The target was an OB domain-containing protein.

Target sequence: MNEIETEIEKFDWLIDEETARLLLMEKNKLIERKKIKEAEGNVAIDAKIESKGKIYEKKAIAVIGDESGHCVLKLWDENKKILNYLNEGDCVRIANGIARTGIYGLEINVGKFGSISKIDKKIETKIKFEEGDGIFCLKGKIEKKFPTNLFIDENYEKFSRKIIVDGKEIYLFDERAKDVSKINEGSDVILLWIYKRNGKICATSFSKIIQKQHSESH

Starting minibinder sequence: MFSEKSKELVKRAKDADGDDEEKLKIGLEIYKEEKKSGNKKPLTLIKEISEALDIPEDDLFFEIVINKQ

Predicted starting complex, target first:
Amino acid sequence: MNEIETEIEKFDWLIDEETARLLLMEKNKLIERKKIKEAEGNVAIDAKIESKGKIYEKKAIAVIGDESGHCVLKLWDENKKILNYLNEGDCVRIANGIARTGIYGLEINVGKFGSISKIDKKIETKIKFEEGDGIFCLKGKIEKKFPTNLFIDENYEKFSRKIIVDGKEIYLFDERAKDVSKINEGSDVILLWIYKRNGKICATSFSKIIQKQHSESH
Amino acid sequence: MFSEKSKELVKRAKDADGDDEEKLKIGLEIYKEEKKSGNKKPLTLIKEISEALDIPEDDLFFEIVINKQ
């Protein structure tokens, strides 16, 4: 049961959906802002867009962060449209998001009765380079690039590639597989927003692989 | 077009909103069912299932092609 239906039940269904929606918006203005690490249930969060993922038919996905951590953001229905107008580094204010645990770990979901807007706020984030629950980042040296596998049906194609970074097998698809083709074995790389599934580390639409610049070597 | 059994599975997946693990399992079941007919190629099926269940194609592809079996 969504929060609007819950609010309508409080009033014994005496109010219409639009009125219940407005009451929830007022309630959300009073909700204390929380950090991502503390998120559970209904939340109000200010965060920075760290990576934009794919926009799907009913939702859009991104990675957000604040000083406490990072998580996946899912924008449903009308809310997904804002992602077209946001850039990485932009900060947002989320009202009445819903924290859930999914295959990427913690997710903040902004549905019909929540909101998201761009704000002029500086939010510092810190990236930890270690395996963890949910999404995480790693850095290391590419030890091996396995051949790219190409799957083709009629008008569809899919690229799949495995690489080894400091002894860890990483599975890359499509754009990430193409990106690593430009990076030689032996190169230092940063892997952003990857996740573990059934013991294997893989990337998805919001994940990135970045070659470190040689000017940073000693 | 999905079979009647697969259409029931799509409905079950929609009832499992918020449970990405269950959706991926259902996606694999749909793939197995639709492959019996032999009418559609694997990647086409994966794309259609991903759209029907509203789950990421990469994660479904990983589950069907890379992770198993």

All structures and outcomes reported here came from computational prediction, and no affinity was measured.

## Round 1: E21F and L43M

Together, E21F and L43M were predicted to be harmless, and the parent sequence was retained. In binder helix 2, Phe21 traded a salt bridge with target Arg197 for contact with Gly102 and Ile103. In helix 3, Met43 preserved leucine's hydrophobic character, its contact with target Tyr156 and its backbone hydrogen bond to Asp153.

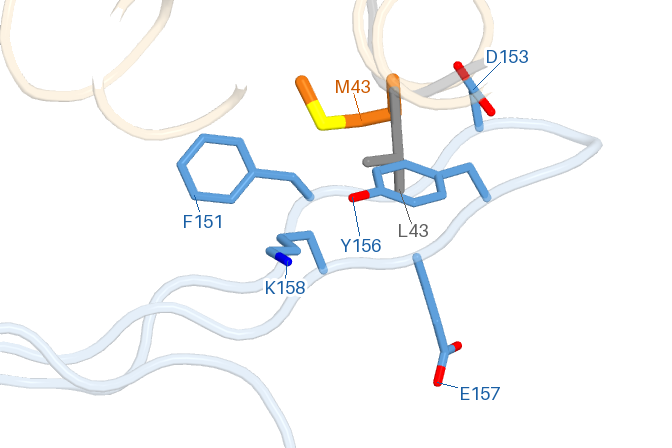
L43M beside target Phe151, Asp153 and Tyr156, with the old side chain gray, the new one orange and target residues blue. In every panel, a dashed line is a polar contact in that particular model; the description keeps to bonds found in a majority of the models.

## Round 2: K40M and K41G

The loop mutations K40M and K41G were predicted to strengthen binding and entered the parent sequence. Position 40 had no lasting target contact before or after, while Gly41 only grazed target Asp153, against which lysine had rested. Glycine may have let the loop settle more easily, but the contacts offered no clear explanation.

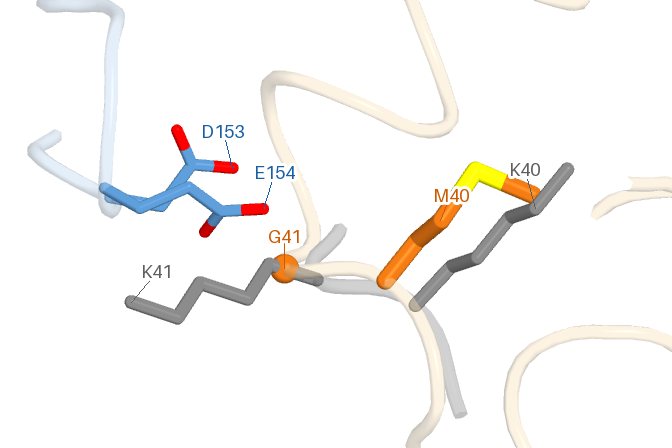
K41G and K40M near target Asp153 and Glu154.

## Round 3: L24Q, L43Q and E63M

Predicted affinity fell sharply with L24Q, L43Q and E63M, which were discarded. The binder could no longer be placed reliably. In the parent, Leu24 had touched target Ile103, Leu43 had lain against Tyr156 through Lys158, and Glu63 in helix 4 had paired with Arg197. Making both leucines polar while removing that charge probably sacrificed too much.

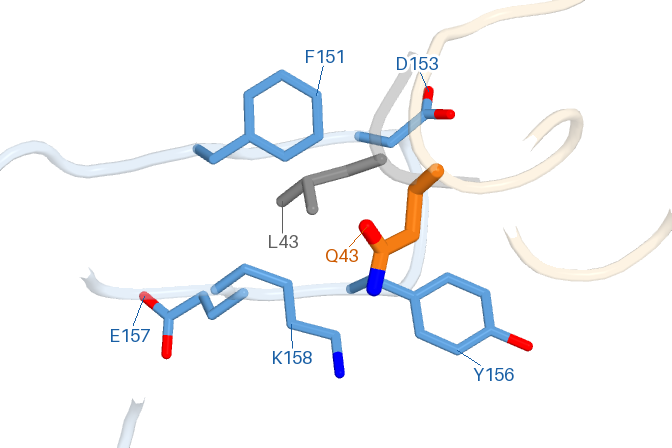
L43Q with target Phe151, Asp153, Tyr156 and Lys158.

## Round 4: L24F, D54E and F61L

L24F, D54E and F61L brought a large predicted loss and were rejected. Phe24 left target Ile103 for Arg197. In the loop before helix 4, Glu54 kept its hydrogen bonds to the target backbone but lost the salt bridge with Lys59. Leu61 still met target Phe151, Lys158 and Phe173, though perhaps less snugly than an aromatic ring.

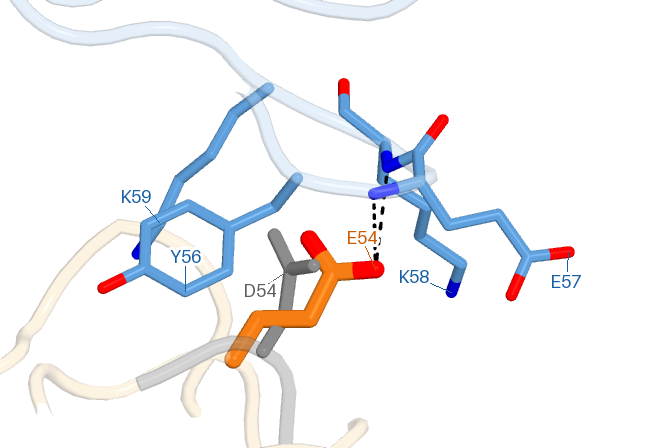
D54E alongside target Tyr56, Glu57, Lys58 and Lys59.

## Round 5: D54N and I66M

D54N and I66M were predicted to weaken binding greatly, so the parent sequence stood. Neutral Asn54 gave up aspartate's hydrogen bonds to the backbone of target Glu57 through Lys59, along with its salt bridge. In helix 4, Met66 abandoned target Tyr171 and Phe173 for Arg197 and Cys202. Losing either the polar anchor or the hydrophobic fit could have been responsible.

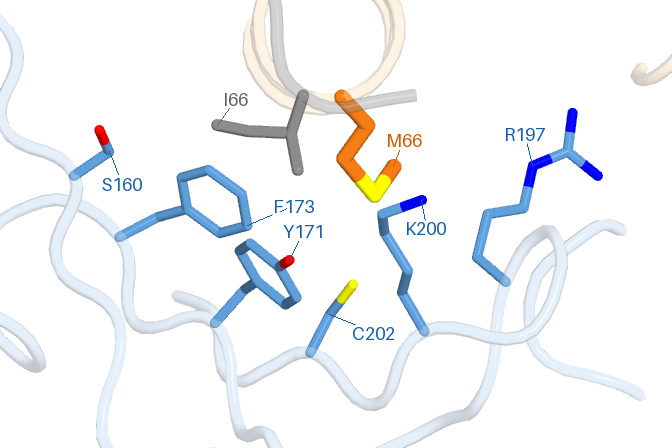
I66M among target Tyr171, Phe173, Arg197, Lys200 and Cys202.

## Round 6: E51K and P56S

A predicted gain followed E51K and P56S, and both were carried forward. Lys51 in helix 3 made no persistent contact, but replaced an acid near target Glu57, possibly easing repulsion. Ser56 only brushed target Tyr56, where proline had nestled. Elsewhere, binder Asp58 gained a hydrogen bond to target Thr204 as Asp59 lost one, suggesting a small adjustment of helix 4.

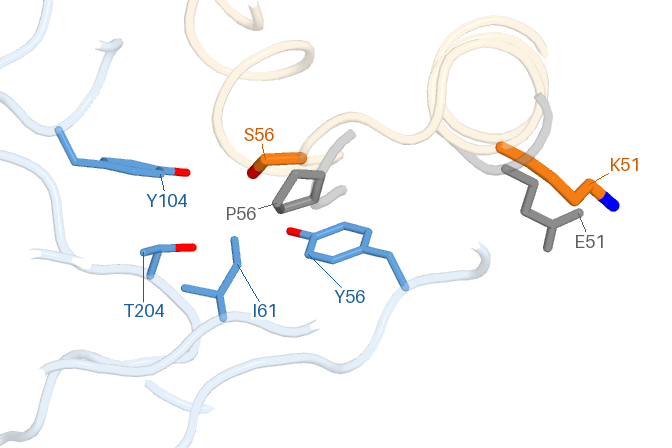
P56S and E51K with target Tyr56, Tyr104 and Thr204.

## Round 7: P42N and L43K

P42N and L43K, both in helix 3, were predicted to be very harmful and were dropped. Asn42 added hydrogen bonds to target Asp153, but Lys43 lost leucine's contacts with Phe151, Glu157 and Lys158. The binder shifted, and its Thr44 lost a backbone hydrogen bond to target Asp153. A charged side chain probably suited this partly aromatic site poorly.

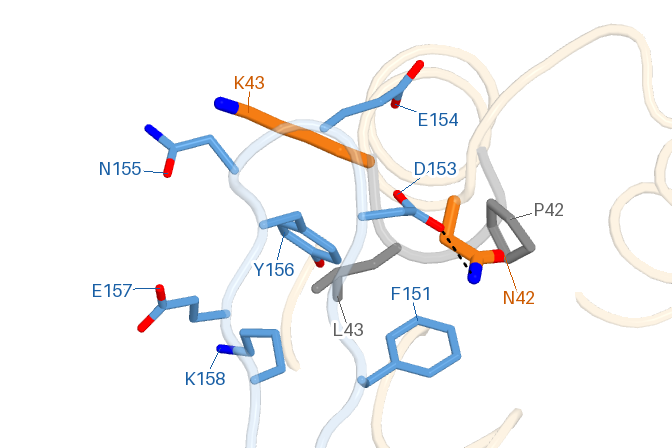
L43K and P42N against target Phe151, Asp153, Glu154 and Tyr156.

## Round 8: G41R, D59N and E63T

The combination G41R, D59N and E63T was predicted to diminish binding severely and was set aside. Arg41 hydrogen-bonded to the backbone of target Ile152, and the binder moved. In helix 4, Asn59 kept a hydrogen bond to target Tyr104 but lost Tyr195, while Thr63 reduced the Arg197 salt bridge to a hydrogen bond. The original carboxylates were plausibly better partners for these donors.

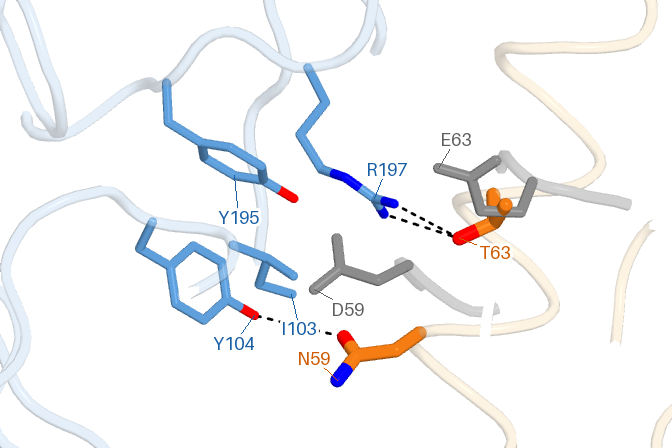
D59N and E63T facing target Tyr104, Tyr195 and Arg197.

## Round 9: K23L, K47I and S50A

Predicted affinity rose with K23L, K47I and S50A, which joined the parent sequence. Ile47 in helix 3 retained contact with target Tyr156, offering the ring a wholly nonpolar partner. Leu23 and Ala50, like their predecessors, made no sustained target contact and may have stabilized their helices. Hydrogen bonds also appeared from binder Lys51 to target Tyr156 and from the Gly41 backbone to target Glu154.

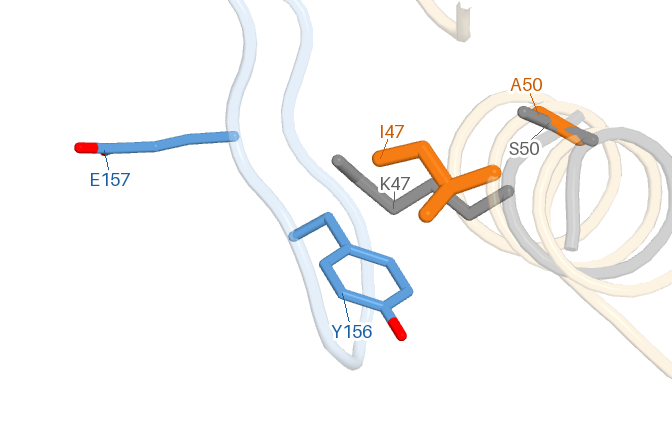
K47I and S50A near target Tyr156 and Glu157.

## Round 10: I47L and D58N

I47L and D58N were predicted to weaken binding and were not kept. Leu47 still touched target Tyr156, although the hydrogen bonds just gained by binder Gly41 and Lys51 disappeared. In helix 4, Asn58 replaced salt bridges to target Lys158 and Arg176 with a hydrogen bond to Lys158, probably a poor exchange at this basic site.

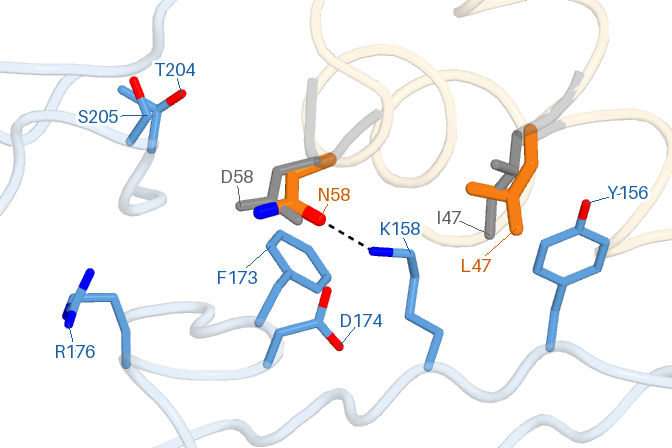
D58N and I47L with target Tyr156, Lys158, Phe173 and Arg176.

## Round 11: G41N, L43Y and D54W

With G41N, L43Y and D54W came a large predicted loss, and none was adopted. Asn41 lost the backbone hydrogen bond to target Glu154. Tyr43, perhaps too bulky, kept only Phe151 among leucine's target partners. Trp54 lay along target Tyr56 through Lys58 but forfeited aspartate's hydrogen bonds to the backbone of Glu57 and Lys58.

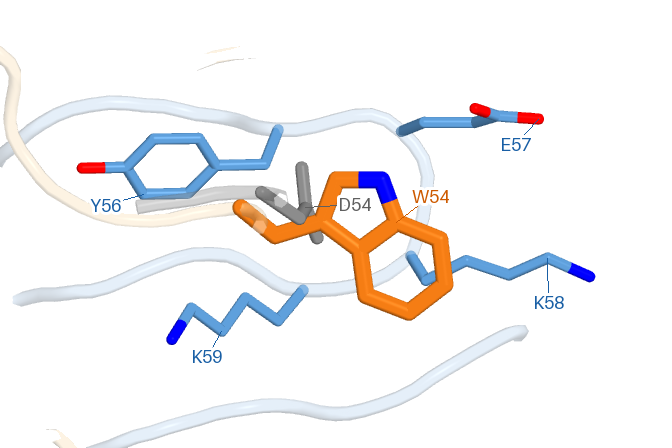
D54W beside target Tyr56, Glu57, Lys58 and Lys59.

## Round 12: D58Q and N67Y

D58Q and N67Y were predicted to diminish binding, leaving the parent sequence in place. Gln58 reached the backbone of target Ala203 but lacked the salt bridges to Lys158 and Arg176, while Tyr67 loosened the end of helix 4's contact with target Asn198. Both amides tried at position 58 thus accompanied predicted losses, suggesting that its charge mattered.

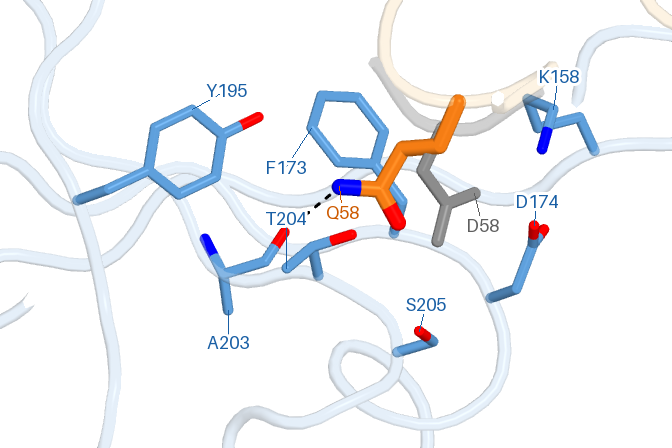
D58Q with target Lys158, Phe173, Ala203 and Thr204.

## Round 13: G41N, E57K and F61W

Predicted affinity was essentially unchanged by G41N, E57K and F61W, which were not carried forward. Asn41 touched target Asp153 instead of bonding to Glu154. In helix 4, Lys57 switched its salt bridge from target Lys158 to Asp174, so either charge found a partner. Trp61 preserved the contacts with target Phe151, Lys158 and Phe173.

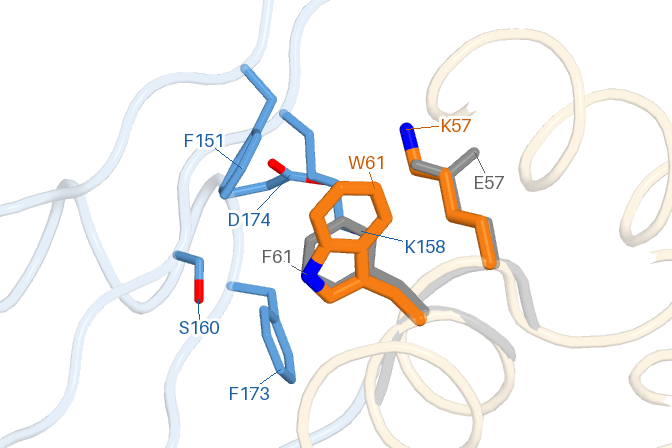
F61W and E57K near target Phe151, Lys158, Phe173 and Asp174.

## Round 14: D17E and F61Y

D17E and F61Y gave neither a predicted gain nor a loss, and the parent sequence remained. In its loop, Glu17 exchanged a backbone hydrogen bond to target Arg100 for a Lys58 salt bridge and contact with Trp76. Tyr61 kept phenylalanine's partners and hydrogen-bonded to target Ser160, again suggesting room for different aromatic rings.

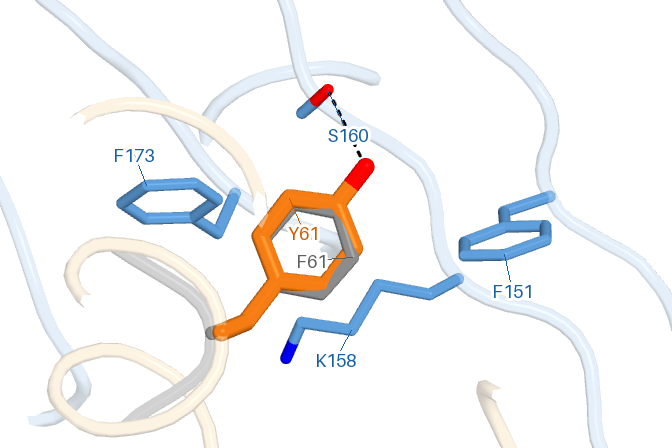
F61Y among target Phe151, Lys158, Ser160 and Phe173.

## Round 15: L24W, I47M and F62W

L24W, I47M and F62W were predicted to be strongly harmful and were rejected. Each kept its target partners: Ile103 for Trp24, Tyr156 for Met47, and Tyr171, Phe173, Lys200 and Cys202 for Trp62 in helix 4. Binder Lys51 and Glu57 lost their bonds to target Tyr156 and Lys158, respectively. Crowding by the tryptophans was possible, but the contacts hardly explained so large a change.

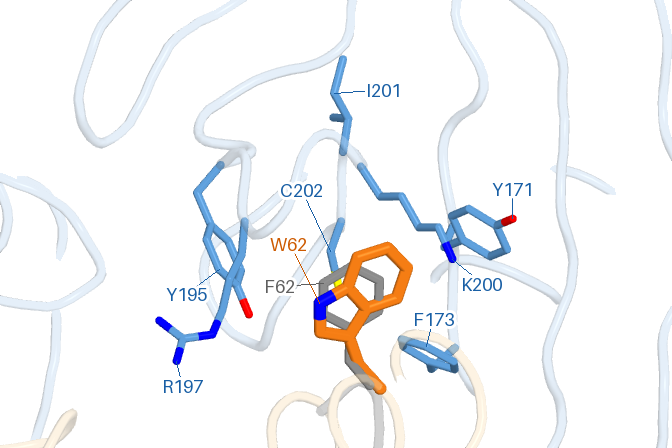
F62W against target Tyr171, Phe173, Lys200 and Cys202.

## What the predictions favored

The best design, from round 9, combined K23L, K40M, K41G, K47I, S50A, E51K and P56S. It had a confidently modelled interface and a large predicted gain over the start.

Final sequence: MFSEKSKELVKRAKDADGDDEELLKIGLEIYKEEKKSGNMGPLTLIIEIAKALDISEDDLFFEIVINKQ

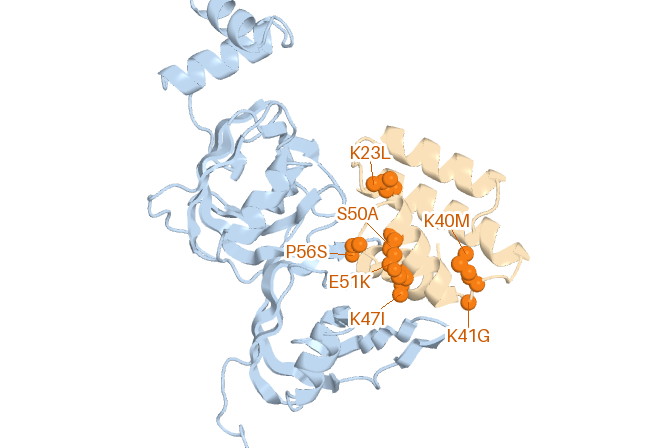
The final complex, with the target pale blue, the binder pale orange and side chains differing from the start as orange spheres.

Because mutations always came in groups, individual preferences remained inferences. The predictions favored a hydrophobic face on binder helix 4, with an aromatic residue at 61, Phe62 and Ile66 covering target Phe151, Tyr171 and Phe173. Around it they favored acids: Asp54 for the target backbone at Glu57 through Lys59, Asp58 for Lys158 and Arg176, Asp59 for Tyr104 and Tyr195, and Glu63 for Arg197. Moderately sized nonpolar side chains suited the flanks, with leucine or methionine at 43 and Ile47 against target Tyr156, and Leu24 against target Ile103.

The changes to avoid were replacing those acids, putting polar or aromatic residues at 24 or 43, and possibly enlarging 62. The predicted gains came from mutations around the edge of this core that left its side chains in place.